What shapes a nanobody's predicted binding to a CdiI domain protein

The target is a CdiI C-terminal domain-containing protein from Pectobacteriaceae.

Target sequence: MVNIQDIDTEINIYPIEKIENEDMQDTAYDAWLKMYIELTAKGIKFNAEWGCYISDLKELHKKLTEIKNNDFPTRYLFSPNENMVSLNFEKNGSETYCVEYTLHTDIRSDTYVRGISYIDIPTMESLIIGVKNLIDY

Starting nanobody, numbered sequentially along the chain: EVQLVESGGGLVQPGRSLTLSCAASGFTLKGQFGGWYRQAPGKQRELVAAIFNDHIFYADSVKGRFTISRDNAKNSIYLQMNSLRPEDTALYYCAAIGSDDSSKFYWGQGTQVTVSS

Structure prediction before any mutation:
């Protein structure tokens, strides 16, 4: 499970159901993970069901690890599956990270919530572990 | 060491009710994710209901019939299942994130619910 939290904002992502790709010859897609996302931010509550491929989460895990280690571009846009859930990660100084979230109620919905959360190194480390736990669900 | 122990499963007729319980030990449930998953024979495991802080989730198939709750004093989560249907027949698992390692997803052994006339 993923938890992103600062003073006024909490984002949680947890698994609903994993749908395996039974066709082992189709290497374009691996398992699909259905997830639930919930947000609480300064009087706003938002929640939605969404999903992405396990390969999308593997890339997210790799990129967050690189950002924490200052190895490559210190930013990464995670926006799988038609941009219903978009998380833009960027290193913000030596000890903080910026997470810009854009959360739509449905695929191609005109209704969305956007905001920015700032997180510290321990929270980034926990986030990386949380993504691994989704991958290993 | 974290343990989750489910109880309350059984064989019931359609339209009846059951209450599932999950007792956690080795960590505190307050402020942590807690949920109920189920797996019917030949199907994928699916989330039925979850509670985390002020957020509660229900699967569409159980909304209005099932209620999740938490008792922090008993370090337990519950699933009240009303108006049970044959399609609710499954092995029900308690799941939680432990306060000892907030990144680790723990599972109980499961409790069987069978809804049959």
């Amino acid at each position: 499970m993923v938890n992103i939290q600062d003073i006024d904002t909490e984002i949680n992502i947890y698994p609903i159901e994993k749908i395996e790709n039974e066709d082992m010859q189709d290497t374009a897609y691996d398992a699909w993970l259905k997830m639930y996302i919930e947000l609480t931010a300064k009087g706003i509550k938002f929640n939605a069901e969404w999903g992405c491929y396990i390969s999308d989460l593997k890339e997210l895990h790799k990129k967050l690890t690189e950002i924490k280690n200052n190895d490559f571009p210190t930013r990464y846009l995670f926006s799988p599956n038609e941009n219903m859930v978009s998380l833009n990660f960027e290193k913000n100084g030596s000890e903080t990270y910026c997470v810009e979230y854009t959360l739509h109620t449905d695929i191609r919905s005109d209704t969305y919530v956007r905001g920015i959360s700032y997180i510290d190194i321990p929270t980034m480390e926990s986030l990386i572990i949380g993504v691994k736990n989704l991958i290993d669900y | 060491e974290v343990q989750l122990v489910e109880s309350g499963g059984g064989l019931v007729q359609p339209g009846r009710s059951l209450t599932l319980s999950c007792a956690a030990s080795g960590f505190t449930l307050k402020g942590q994710f807690g949920g109920w998953y189920r797996q019917a024979p030949g199907k994928q495991r699916e989330l039925v209901a979850a509670i985390f802080n002020d957020h509660i989730f229900y699967a569409d198939s159980v909304k209005g019939r099932f209620t999740i709750s938490r008792d922090n004093a008993k370090n337990s989560i519950y699933l009240q299942m009303n108006s049970l249907r044959p399609e609710d027949t499954a092995l029900y698992y308690c799941a939680a994130i432990g306060s000892d390692d907030s990144s680790k997803f723990y599972w109980g052994q499961g409790t069987q619910v069978t809804v049959s006339s």

All structures and binding changes here are computed predictions, not measurements.

Does F33S/S103N make this binder stickier to the target in the prediction? In the starting design, the reference for this step, F33 of CDR1 rests on target M1 and Y14, while S103 of CDR3 lies against target I129 and has a backbone hydrogen bond to N133.

No, it is predicted to be far less sticky, and both edits are dropped. No reliable bound arrangement emerges. Losing the aromatic ring that covers target M1 and Y14 is a plausible cause, but this step cannot separate the two edits.

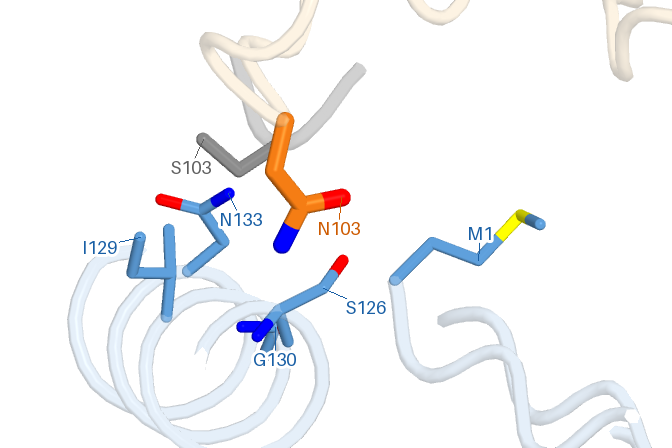
S103N laid onto the earlier pose near target M1, S126, I129, G130 and N133, with the old side chain gray, the new one orange and target residues blue. Each close-up shows one of several predicted models, with close polar atoms joined by dashes; the text follows the consensus of the predictions, so the two can differ.

Could D54I weaken the modelled interaction with the target? The binder's D54, in CDR2, only grazes target K45.

Yes, it likely weakens it, so D54 stays. The variant cannot be placed on the target with confidence. Isoleucine may forfeit an attraction to the lysine, or its branched side chain may suit the loop less well than aspartate.

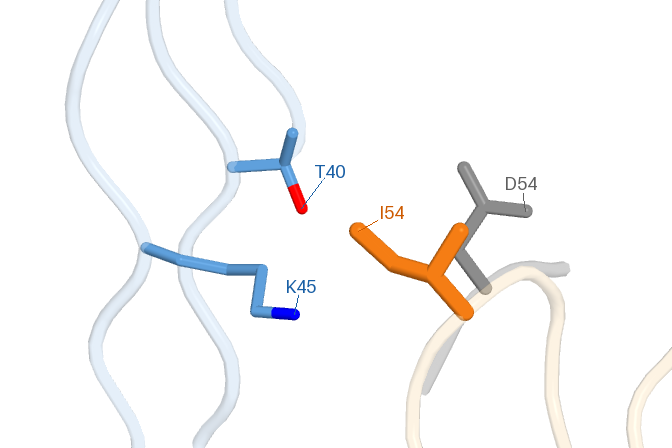
D54I with target T40 and K45.

Is predicted binding enhanced by the S99K variant? S99 sits in the binder's CDR3 and has no lasting contact with the target.

No, it is predicted to be greatly diminished, and the starting design remains the reference. There is no dependable pose, so contacts cannot explain the loss. A long, charged side chain might disturb the shape of the loop.

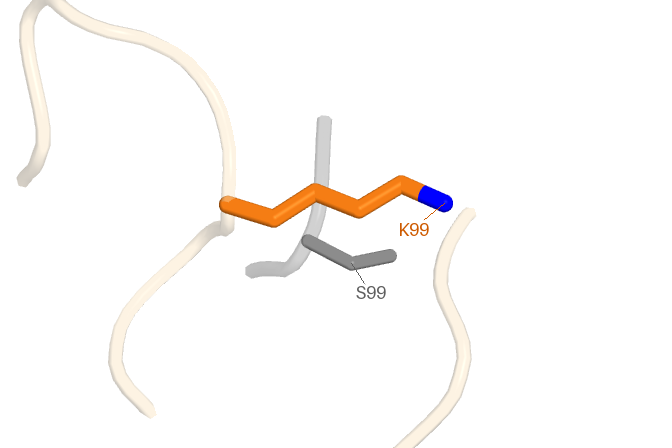
S99K laid onto the earlier pose, with no target residue near enough to draw.

How would modelled binding shift if the binder took on F57Y? F57, in CDR2, nestles against target I16, Y36 and E49.

It would probably strengthen, and this variant becomes the reference. Y57 keeps the same packing partners and adds a hydrogen bond to target E49. The likely benefit is that tyrosine preserves the ring's fit while offering a hydroxyl to a carboxylate that phenylalanine could only lean against.

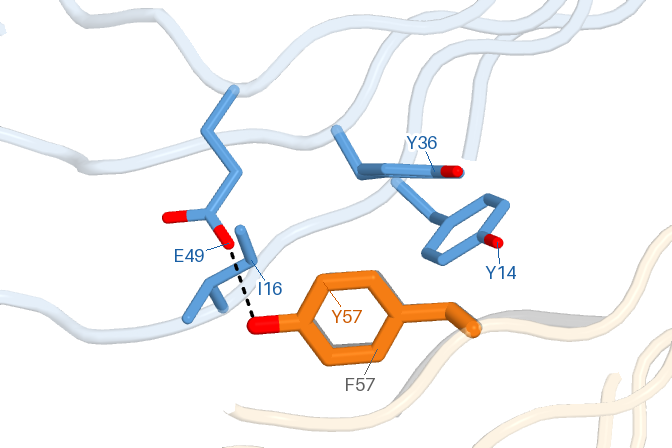
F57Y with target Y14, I16, Y36 and E49.

Does F52P make the modelled binder stickier? The ring of F52, also in CDR2, lies against target M1 and N12.

No, it is expected to be less sticky, and the edit is discarded. P52 touches target Y14 and E38 instead. Binder H55 gives up its hydrogen bond to target T40 for bonding and packing with Y36, and binder Q44 loses target E17. Proline restricts the backbone, so it may bend the loop into a less favorable arrangement.

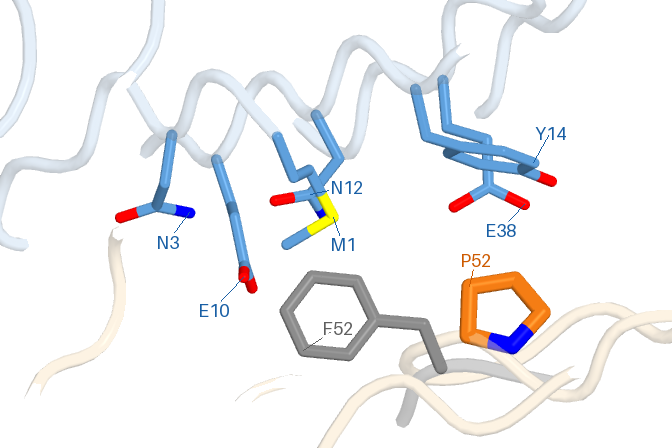
F52P with target M1, N3, E10, N12, Y14 and E38.

Could S99K/S102P weaken the predicted interaction? Both sites are in the binder's CDR3, where S99 has no regular partner and S102 just brushes target I129.

Yes, the prediction is a severe weakening, and neither edit is kept. K99 finds no steady partner, and P102 only skims target M1 and S126. Binder F33 loses target M1, binder Q44 loses target E17, and binder H55 no longer bonds to target T40. These scattered losses suggest that the altered loop changes how the whole nanobody sits.

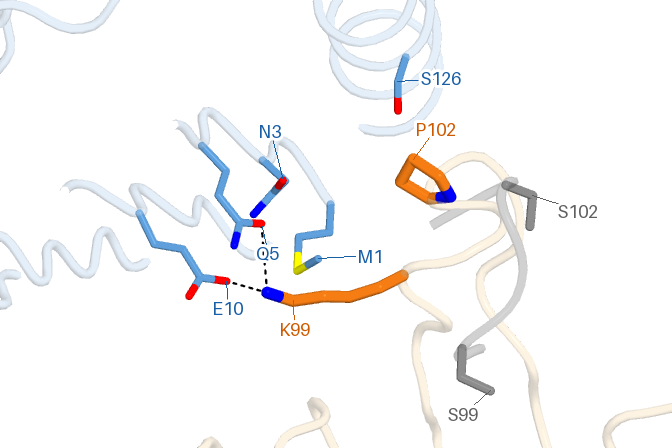
S99K/S102P with target M1, N3, Q5, E10 and S126, the old binder laid onto the new pose.

Is computed binding enhanced by S102P alone? The CDR3 serine it replaces has only that faint contact with target I129.

No, computed binding is diminished, so the reference still carries only F57Y. P102 settles against target N3, and binder F52 and H55 gain contacts with target Y36, but binder F33 and F52 both leave target M1. A stiffer loop may pull them away. The drop is milder than with S99K/S102P, consistent with the lysine adding its own cost.

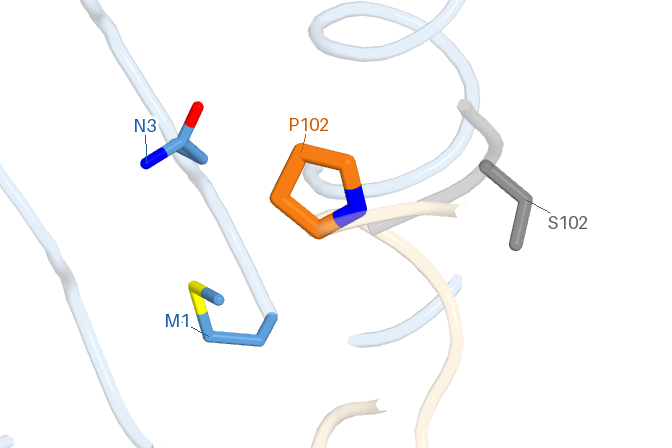
S102P with target M1 and N3, the old binder laid onto the new pose.

How would predicted binding shift with A50R? The binder's small A50, in CDR2, lightly touches target Y14.

It would be expected to weaken sharply, and alanine is retained. No trustworthy pose is found. Arginine might seem a good match for nearby target E38, but there is probably too little room beside Y14 for such a long side chain.

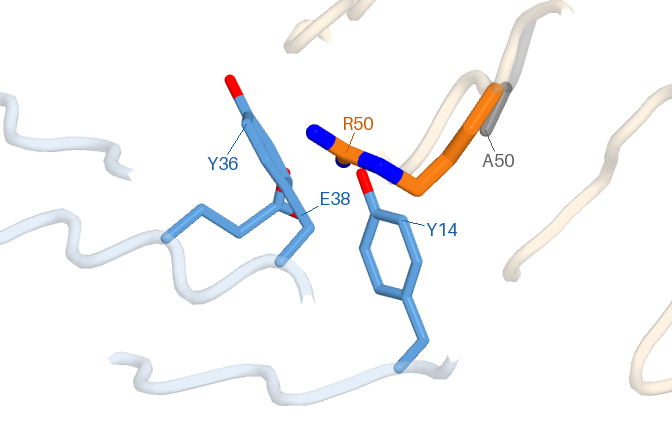
A50R laid onto the earlier pose, with target Y14, Y36 and E38.

Does N53D make this binder stickier in the model? N53, in CDR2, forms a hydrogen bond with target E10.

No, the model makes it less sticky, and N53 stays. D53 puts a negative charge near target E10, and binder H55 loses its bond to target T40. Although the shape barely changes, an amide that can donate a hydrogen bond becomes a carboxylate that probably repels its former partner.

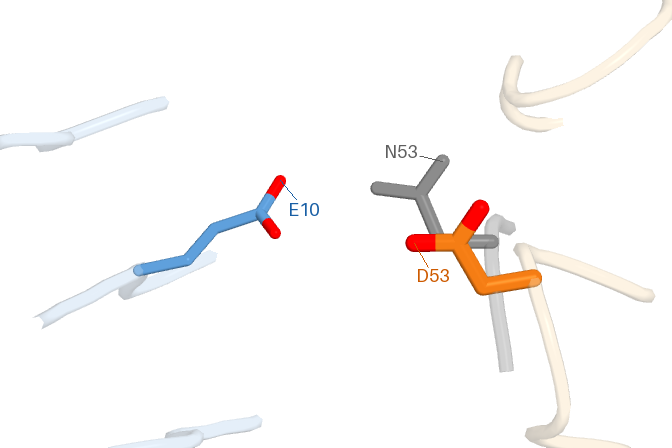
N53D with target E10.

Could I56Y weaken the computed interaction? The binder's I56 lies between two contacting CDR2 residues but does not itself hold on to the target.

Yes, a weaker interaction is predicted, and the edit is set aside. Y56 scarcely reaches target Y36, while binder Q44 slips off target E17. These small changes do not clearly explain the result, though the larger ring appears to add little useful contact.

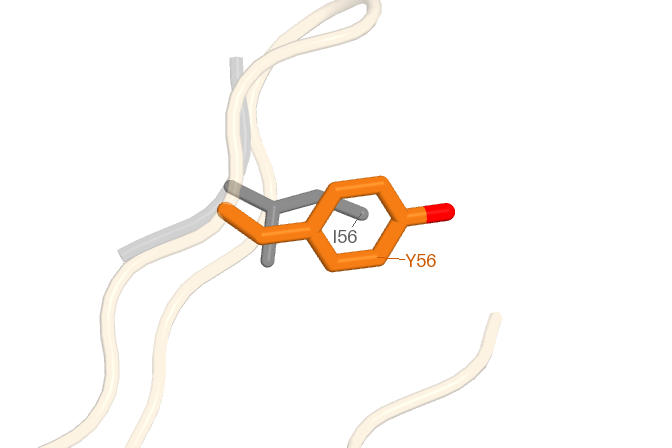
I56Y, with no target residue near enough to draw.

Is modelled binding enhanced by the F52T/H55N variant? In the binder's CDR2, F52 rests on target M1 and N12, while H55 lies against target E38 and hydrogen-bonds to T40.

Yes, it is predicted to be greatly enhanced, and both edits join F57Y in the new reference. T52 and N55 each press against target E38 and hydrogen-bond to it. Binder Y37 gains packing with target P15, and binder R45 gains a backbone hydrogen bond to target Y137. Meanwhile, binder N53 loses its bond to target E10, and binder D54 comes near that like charge. Compact hydrogen-bond donors around target E38 seem to outweigh these costs, although neither edit can be credited alone.

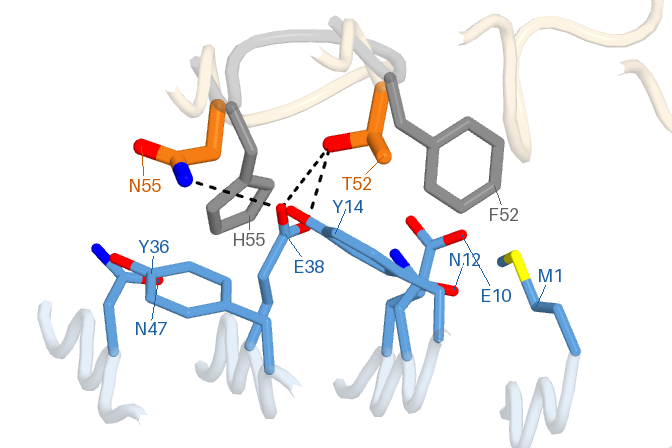
F52T/H55N with target M1, E10, N12, Y14, Y36, E38 and N47.

How would computed binding shift if the binder took on T52Y? In the reference, T52 both touches and hydrogen-bonds to target E38.

It is predicted to weaken greatly, so threonine stays. Y52 bonds to target E10 and leans on N12, leaving E38 behind. Binder Y37 loses its packing with target P15, as does binder A50 with target Y14. Tyrosine keeps a hydroxyl, but probably carries it too far out to serve the same partner.

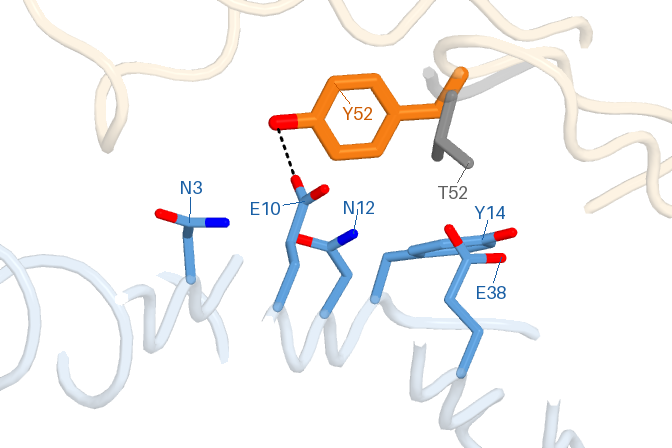
T52Y with target N3, E10, N12, Y14 and E38.

Does T52N/S102Y make for a stickier binder in the prediction? Binder T52 is engaged with target E38, while S102 in CDR3 only grazes target S126 and I129.

No, it is predicted to be much less sticky, and the pair is dropped. N52 still hydrogen-bonds to target E38 but no longer packs against it, and Y102 rests on target N3. Binder Y37 loses its packing with target P15. A hydrogen bond without threonine's close fit may be insufficient, though the bulky Y102 could also be responsible.

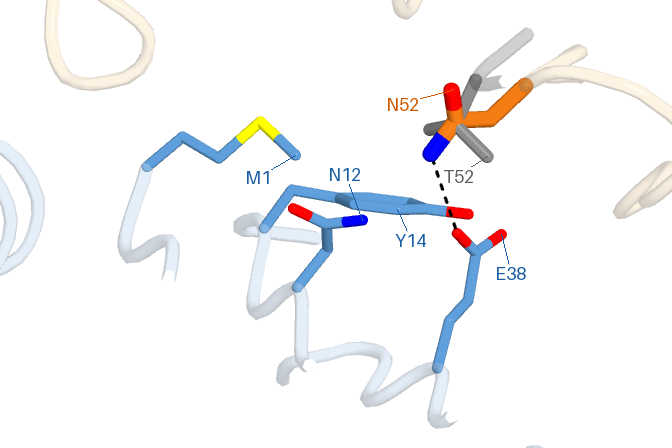
T52N with target M1, N12, Y14 and E38.

Could T52L/S103I weaken the modelled interaction? Binder T52 holds target E38, and S103 in CDR3 has a backbone hydrogen bond to target N133.

Yes, it is expected to weaken it, and the reference stands. L52 turns to target M1 and N12, as phenylalanine did. I103 keeps the N133 bond, packs against target M1, I129 and G130, and adds a backbone-to-backbone bond with M1. Binder Y37 and Q44 lose packing with target P15 and E17, respectively. Leucine's side chain cannot hydrogen-bond to target E38, which may cost more than isoleucine adds, but the two effects are not isolated.

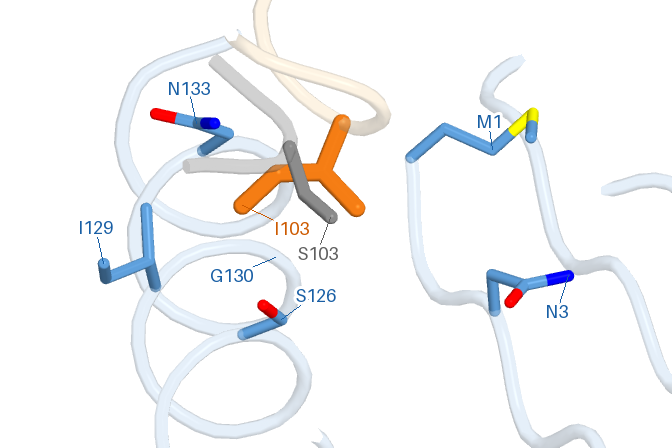
S103I with target M1, N3, S126, I129, G130 and N133.

Is predicted binding enhanced by the Q32N/F33Y variant? In the binder's CDR1, Q32 hydrogen-bonds to target N3, and F33 covers target M1 and Y14.

No, predicted binding is essentially unaltered, and the edits are not adopted. The shorter N32 has no steady partner, while Y33 keeps phenylalanine's contacts. This suggests that the ring matters more than the bond to target N3, unless the edits offset each other.

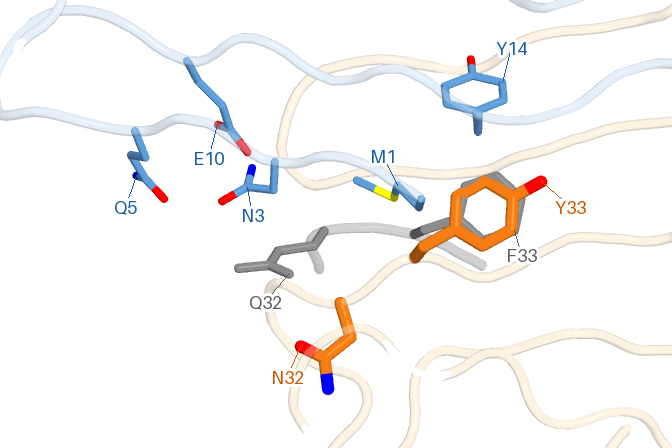
Q32N/F33Y with target M1, N3, Q5, E10 and Y14.

How would modelled binding shift with K104A? The binder's K104, in CDR3, makes only glancing contact with target N133.

It would probably not shift, and the reference keeps its lysine. A104 brushes target N133 just as lightly, so the long side chain and its positive charge appear to contribute little.

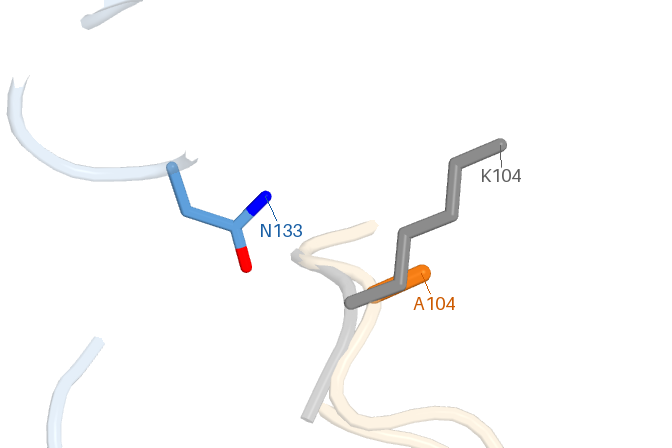
K104A with target N133.

Does N55Q/S103D make the modelled binder stickier? N55 in CDR2 touches and hydrogen-bonds to target E38, and S103 in CDR3 has its backbone bond to target N133.

No, it is predicted to be about equally sticky, and the pair is not carried forward. Q55 lies against target E38 and K45 and hydrogen-bonds to T40, N47 and the backbones of L39 and F46. D103 keeps the N133 bond and adds one to target S126. However, position 55 no longer bonds to target E38, nor binder Y57 to target E49. The new bonds may merely compensate for those lost to the glutamates.

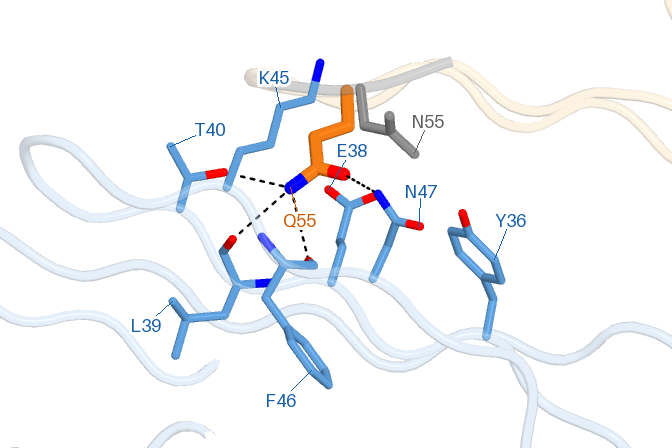
N55Q with target Y36, E38, L39, T40, K45, F46 and N47.

Could D101H weaken the predicted interaction? D101, in the binder's CDR3, has no persistent contact with the target.

That is unlikely, as the interaction is predicted to stay similar, and the reference is unchanged. H101 finds no partner either, so the charge at this position seems to matter little.

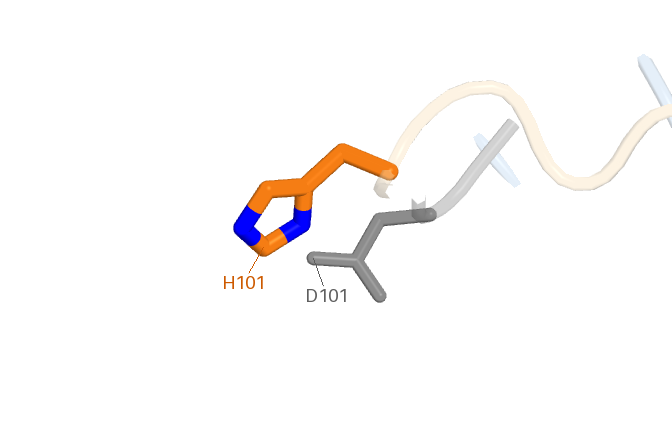
D101H, with no target residue near enough to draw.

The best design overall carries F52T/H55N/F57Y. It is predicted to bind far better than the start, with a confidently modelled interface.

Final sequence: EVQLVESGGGLVQPGRSLTLSCAASGFTLKGQFGGWYRQAPGKQRELVAAITNDNIYYADSVKGRFTISRDNAKNSIYLQMNSLRPEDTALYYCAAIGSDDSSKFYWGQGTQVTVSS

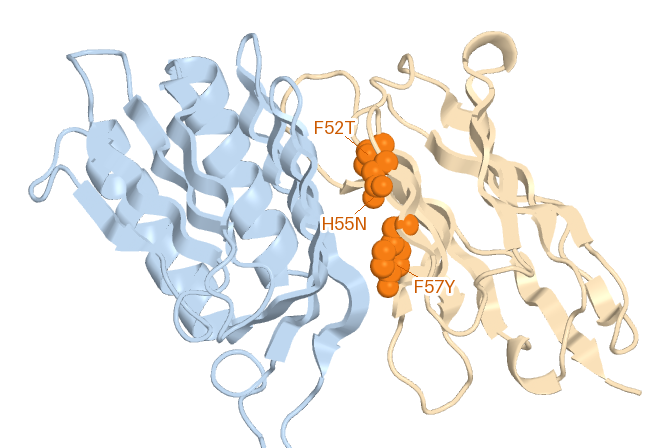
The final complex, with the target pale blue, the binder pale orange and the side chains changed by F52T/H55N/F57Y as orange spheres.

The predictions favor a binder whose CDR2 meets the acidic residues on the target's strands with well-placed hydrogen-bond donors. Compact T52 and N55 together engage target E38, while Y57 combines packing against target I16 and Y36 with a bond to E49. A small residue at binder position 50 and an aromatic ring at 33 appear to suit the surface around target Y14.

The framework also carries the modelled interface, through aliphatic L47 against target Y14 and I16, and through Y37, R45 and W107 around target Y137. In CDR3, hydrophobic I97 and F105 cover target M1, and S103 supplies a backbone bond to target N133. Apart from S103, these residues are never edited, so their value is inferred from contacts alone.

The predictions disfavor proline at binder positions 52 and 102, tyrosine at 52 and 56, arginine at 50, isoleucine at 54, lysine at 99, and an acid at 53 facing target E10. They tolerate the edits tried at 101 and 104. Extra contacts seem to help most when the existing hold on target E38 and E49 is preserved.